Q: The target is the effector binding domain of a bacterial transcription activator from Vibrio, and the binder is an 84-residue minibinder.

Target: MEPDIIHLPVMKFAGCREALDLHSGNLSEVQQAWYRFFHLDSGLLKHKVRNNQFWGVTSEIDSIPHTYMAGCQVAEYDLNLSTHGIETFETRAQQFARFEHRGHVDNMGETICQAFEWLKQSDFELEDTYILEMYDERCDSDYQESYVVELYFPVQHTNRG

Starting design: SKRKWRKLELYYTAIYFGGEGVLDFLSSLDSDELDELIEDNEEDIRSFLIRLHETNPKYADLDPDEIESIDIDDLKEMVRSVLN

Predicted structure:
Amino acid sequence: MEPDIIHLPVMKFAGCREALDLHSGNLSEVQQAWYRFFHLDSGLLKHKVRNNQFWGVTSEIDSIPHTYMAGCQVAEYDLNLSTHGIETFETRAQQFARFEHRGHVDNMGETICQAFEWLKQSDFELEDTYILEMYDERCDSDYQESYVVELYFPVQHTNRG
Amino acid sequence: SKRKWRKLELYYTAIYFGGEGVLDFLSSLDSDELDELIEDNEEDIRSFLIRLHETNPKYADLDPDEIESIDIDDLKEMVRSVLN
């Protein structure tokens, strides 16, 4: 499995965040984040970049617990997001290794493991402590075995020291 | 750094493979890698051990008070005992 190496501009995300821990397992926090996101009033996010595109963000900042956010990309943030339980995440303009998961979402863990193994053997390293999951119309629930999920790993070339 | 990779791998392992997967992941690390991961994620590792005690009969004899109170060197020994 080989990624595409692409450069993306700053991206802004808004959604519902759940704290992760090491023993929860079985996607429960991820599923809760999506449940909350899809039960938001559809009028709350007025500046969606694409209506049929959704993003999962697994991220860590050194002093903040590791989290999963289920949401969408926005061109700008609406007012009063926090009063509705909506949180934000923003990337830097940077390179990504983009991998593709093809198949049932229950098998996405294997694809993510393969992506980590590819990166470990490559001239790239993770630049930041987050990973993006992109879902669009290729994730039709009627054909779960044909799901296509894009996985974005922020990377930079390693300096051979 | 590669230390940041390990934390992301750890959490993705927990999400998709659960506590059994986390044990397998920790077992896959060499001694120095395991020490480094425990040092970088001390509180998460303590919470994980407490949850193992609470949910898995194989680890029912772990002591939650001990898990919370021991120093980092003793924590590393405890983790290795769990992985054995």

How does the design sit?

A: Mostly along its first helix. Binder W5, L8 and Y12 lie against a surface that includes target L126, F116 and I131, while binder Y11 meets the loop around target L22. The third helix also reaches that loop. All structures and binding outcomes here are computed, with no experiment behind them.

Q: Suppose the starting design acquires K7N, E9V and Y16L. Which way would binding move?

A: Most likely far downward, and the mutant has no reliable pose. In the first helix, binder K7 and E9 give up salt bridges to target E60 and K120, and leucine cannot make Y16's hydrogen bond to target E133. Any of these might contribute.

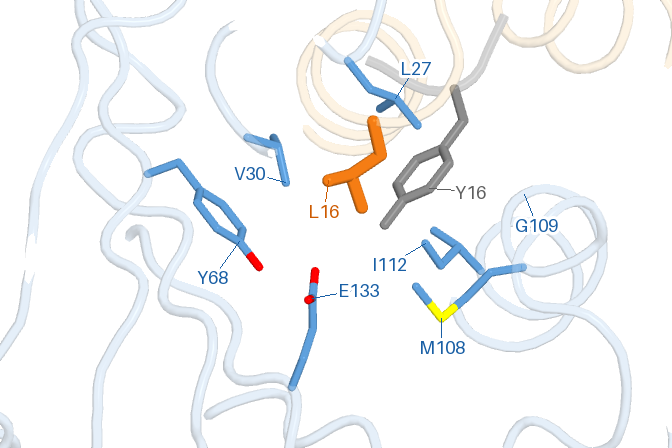
Binder Y16L near target L27, M108, I112 and E133, with the old side chain gray, the new one orange and target residues blue. The close-ups each come from a single predicted structure, whose polar contacts are dashed; the description keeps to bonds found in a majority of the models.

Q: Does E9K make the binder less effective?

A: Yes, less effective by prediction, and its placement is uncertain. In the parent sequence, E9 rests on target F116 and pairs with target K120. Lysine probably turns that attraction into repulsion, despite the acidic target E117 nearby.

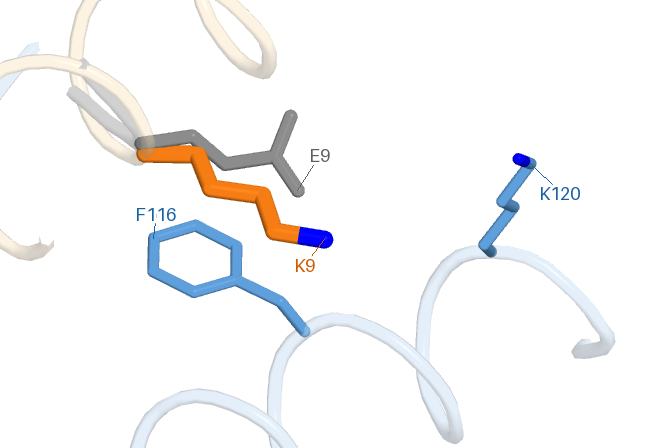
Binder E9K beside target F116 and K120.

Q: Is there any binding benefit from W5Y, I15A and G18S?

A: None. The set is a predicted liability, with no dependable pose to inspect. Binder W5 lies across target L119, K120, E125 and L126, binder I15 touches target L20, and the binder's loop residue G18 grazes target G25. Two side chains shrink and a flexible glycine goes, so the cause is unclear.

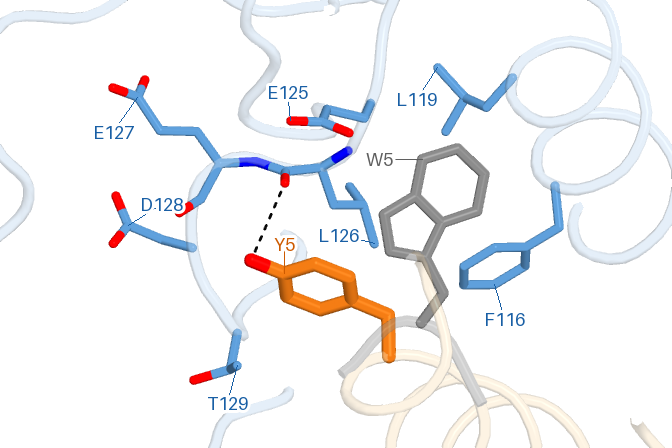
Binder W5Y among target F116, L119, E125 and L126.

Q: In which direction does I15R push binding?

A: Sharply upward, as modelled. Isoleucine, in the first helix, meets only target L20. Arginine reaches along target L27, V30 and Y68, hydrogen-bonds to target N26 and T58, and forms a salt bridge with target E133. Binder Y12 also gains a hydrogen bond to that glutamate. A long side chain with a positive tip seems to suit this partly greasy, partly polar site. This mutant becomes the parent sequence.

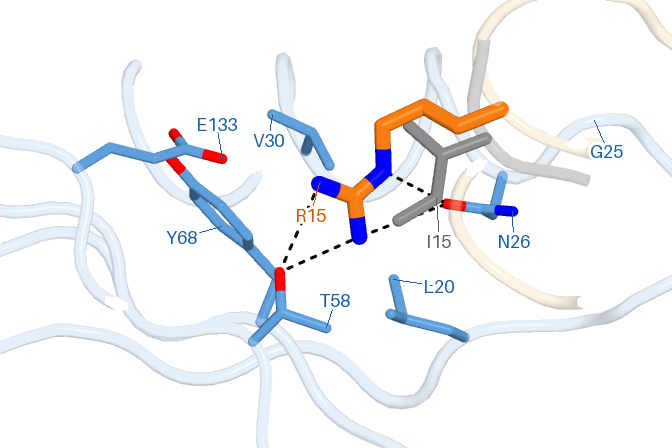
Binder I15R with target L20, N26, V30, T58, Y68 and E133.

Q: If the parent sequence takes on R51I, where would binding go?

A: Downward, most likely. Both side chains touch target H23 from the third helix. Elsewhere, binder F17 loses target C113, while binder W5 and Y12 gain target F124 and F116. These shifts offer no clear explanation.

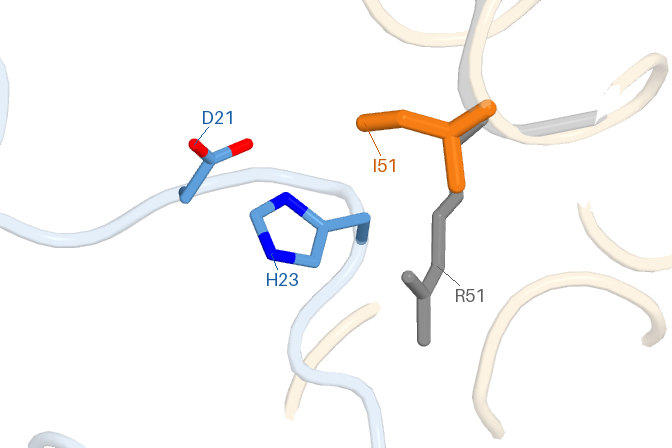
Binder R51I near target D21 and H23.

Q: Do K4A and R15I together weaken the binder?

A: Yes, the predicted drop is large. Alanine lacks binder K4's hydrogen bond to the backbone of target E127. Isoleucine touches target L20 and L27 but forfeits the arginine's hydrogen bonds and its bridge to target E133. Given the earlier gain from arginine, that reversal probably accounts for much of the drop.

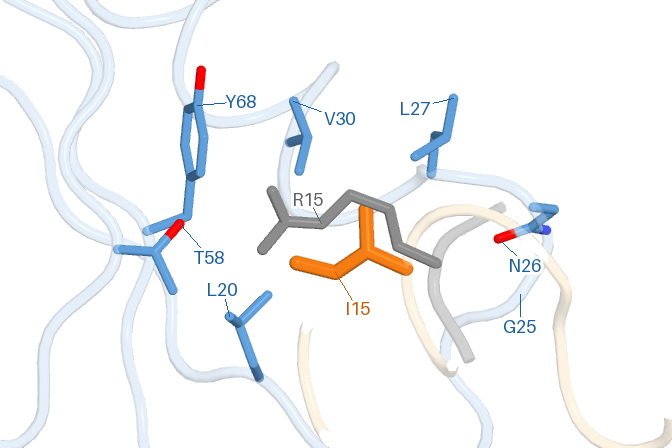
Binder R15I amid target L20, N26, L27, V30 and T58.

Q: Does K4A alone bring any benefit?

A: No, it is a predicted liability, though a smaller one than the pair. Near the start of the first helix, alanine only brushes target L126 and T129, and the hydrogen bond to target E127 is gone. That loss may matter in this parent sequence.

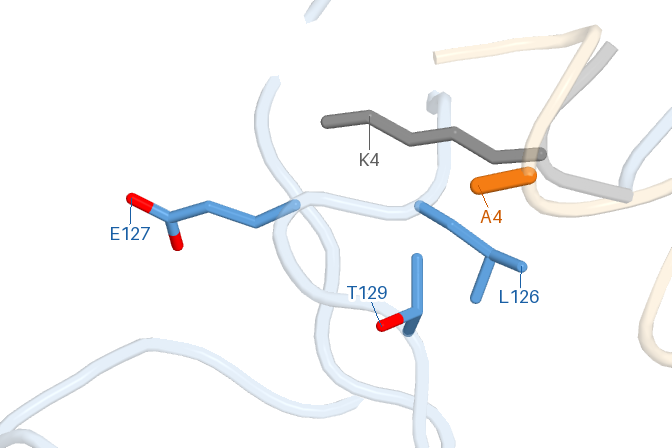
Binder K4A next to target L126, E127 and T129.

Q: Which way do Y11H, V22I and R51E push binding?

A: Steeply downward, in the prediction. Binder Y11 lies against target L20, L22 and H66, with a backbone hydrogen bond to target N26. Histidine keeps only H66, to which it hydrogen-bonds. Binder I22, in the second helix, loses valine's faint touch on target L22, and binder E51 still meets target H23. Lost tyrosine packing is a plausible cause, but it is not isolated.

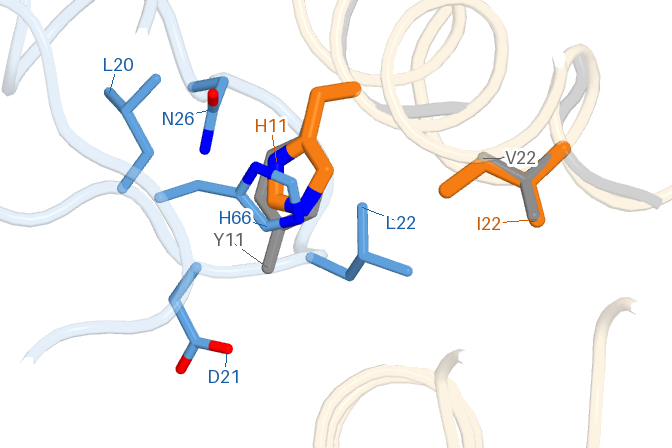
Binder Y11H and V22I around target L20, L22, N26 and H66.

Q: Imagine the parent sequence with K2H, Y11E and F48D. How would binding move?

A: Most likely a long way down. Binder position 2 has no lasting contact either way. Binder E11 holds only target H66, and binder D48 abandons phenylalanine's contacts with target L22 and H23. Binder L10 also leaves that leucine, and the Y12 hydrogen bond to target E133 and K7 bridge to target E60 disappear. Carboxylates are probably poor substitutes for rings around an exposed leucine.

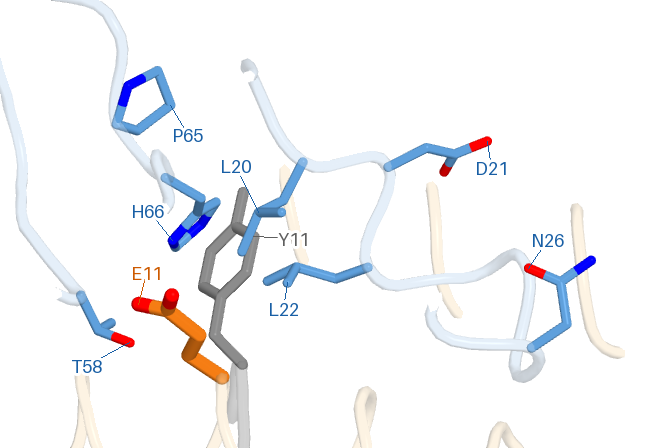
Binder Y11E near target L20, L22, N26 and H66.

Q: Does L8I leave the binder less effective?

A: Yes, it is expected to bind less well. Binder L8, in the first helix, nestles against target F116, T129, Y130 and I131, and isoleucine loses Y130. Branching closer to the backbone may fit this hollow less well, and isoleucine is also less comfortable in a helix.

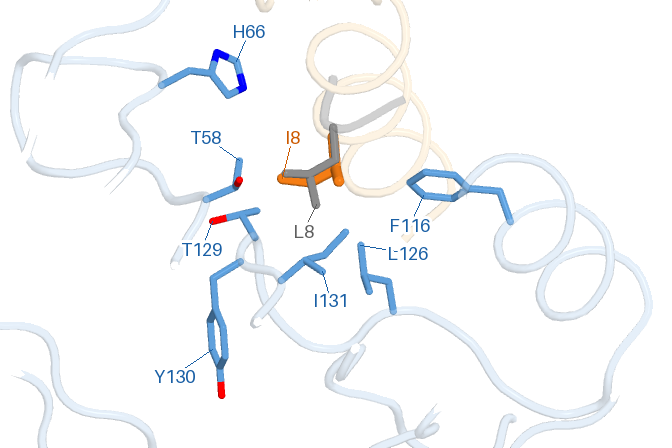
Binder L8I against target F116, T129, Y130 and I131.

Q: Is anything gained from W5A, Y16F and R51I?

A: Yes, a predicted benefit, making this mutant the parent sequence. Binder A5 keeps only target L126 from the tryptophan's broad footprint. Binder F16 covers target M108 and G109 as tyrosine does, and the hydroxyl it drops no longer bonds to target E133 in the preceding parent anyway. Binder I51 stays on target H23, while R15 loses its hydrogen bond to target T58. The contacts don't explain the gain, and R51I alone is unfavorable in that parent, so the credit belongs to the combination.

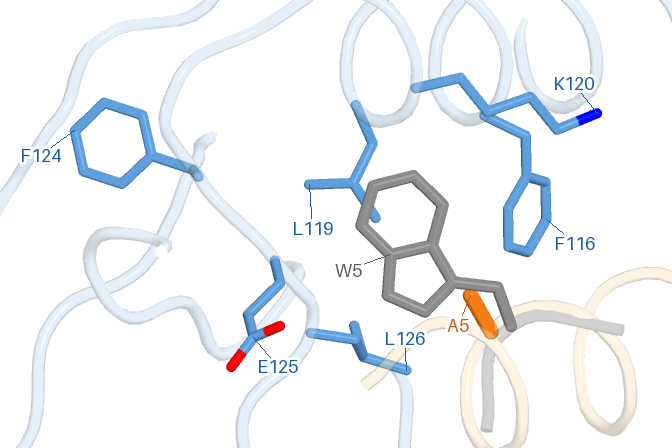
Binder W5A facing target L119, K120, E125 and L126.

Q: In which direction do K4A and K7N move binding?

A: Upward, by prediction, and both mutations carry forward. Yet binder A4 loses the hydrogen bond to target E127, and binder N7 loses the salt bridge to target E60 and only skims target H66. Nothing in these contacts accounts for the improvement. Since K4A alone is unfavorable in an earlier parent sequence, its effect may depend on its neighbors.

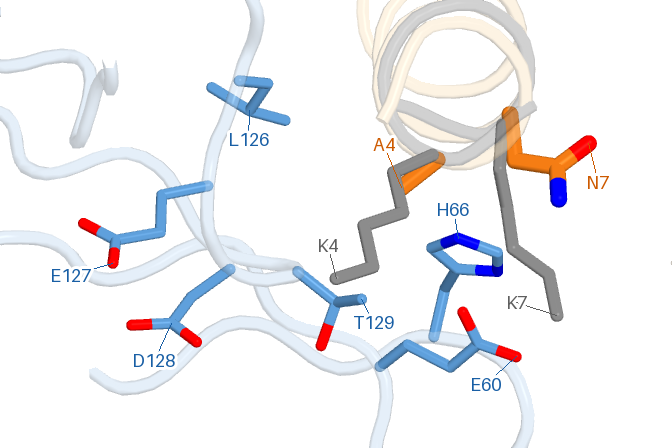
Binder K4A and K7N near target E60, H66, E127 and D128.

Q: Were the parent sequence to acquire A14S, which way would binding go?

A: Probably nowhere; it stays about flat, and alanine is kept. Serine preserves the first helix's contact with target L22 and adds hydrogen bonds to the backbone of target L22 and H23. These may merely repay the cost of taking a hydroxyl out of water.

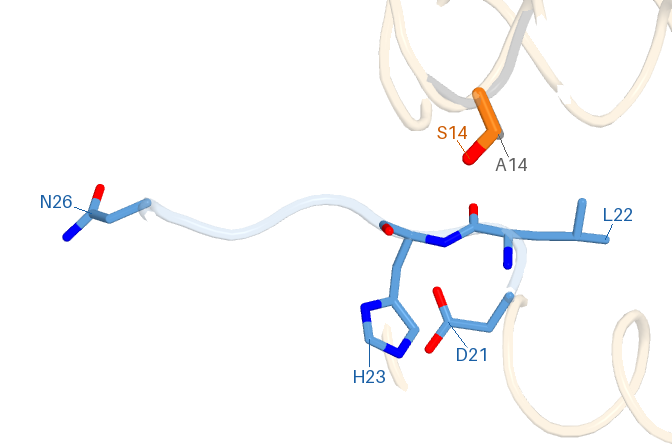
Binder A14S beside target L22 and H23.

Q: Do F17I and D44E make the binder less effective?

A: Yes, less effective as computed. Binder F17 spans G109 and C113 on a target helix, but isoleucine reaches only G109, which binder F16 now loses. Binder E44, in the third helix, touches target L22 as aspartate does. Thinner coverage of the target helix is the likelier cause, though neither mutation is seen alone.

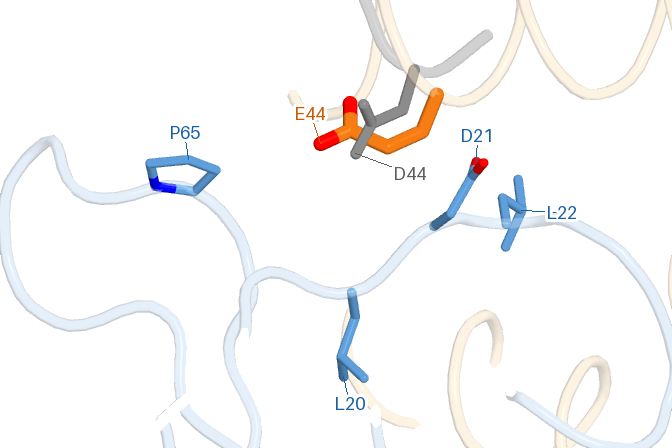
Binder D44E near target L20, D21, L22 and P65.

Q: Is there any benefit from L8F?

A: No predicted benefit, and no real harm, so leucine stays. Phenylalanine keeps all of leucine's contacts and extends to target S59, E60 and L126. The site apparently has room for a ring, but leucine may already fill the part that matters.

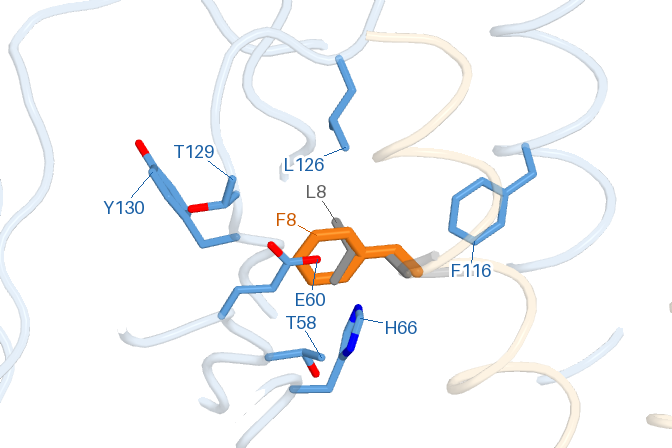
Binder L8F among target T58, E60, H66, F116, L126 and Y130.

Q: Which design is best overall?

A: The one carrying K4A, W5A, K7N, I15R, Y16F and R51I. It has a confidently modelled interface and is predicted to bind far better than the start.

Final design: SKRAARNLELYYTARFFGGEGVLDFLSSLDSDELDELIEDNEEDIRSFLIILHETNPKYADLDPDEIESIDIDDLKEMVRSVLN

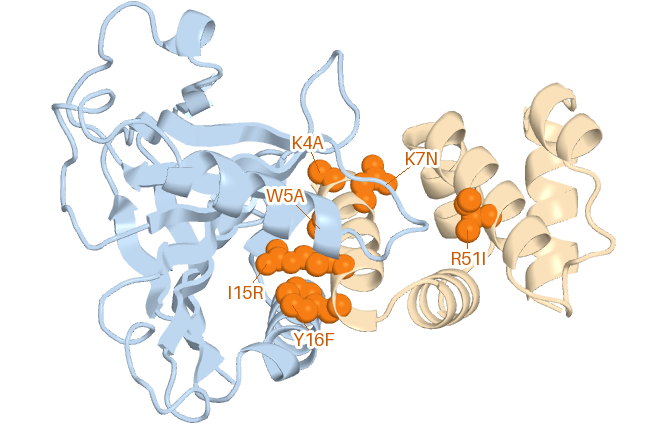
The whole final complex, with the target pale blue, the binder pale orange and side chains that differ from the start as orange spheres.

Q: What does this target want from a binder?

A: The predictions favor a helix that combines hydrophobic packing with well-placed charges. The clearest preference is arginine at binder position 15, reaching target E133, supported by binder Y12 hydrogen-bonding to target T58 and E133. Binder position 9 favors glutamate opposite target K120, and position 8 takes leucine or phenylalanine against target F116 and I131.

Less directly, the predictions favor aromatic rings at binder positions 11 and 48 around target L22, and at 16 and 17 along the target helix from M108 to C113. Binder position 14 accepts alanine or serine. Positions 4, 5 and 7 can be small and 51 can be isoleucine, though these changes come out ahead only in combination.

They disfavor lysine at binder position 9, isoleucine at 8 or 15, and combinations that put smaller polar groups in place of the rings around target L22. Extra contacts alone do not guarantee better predicted binding.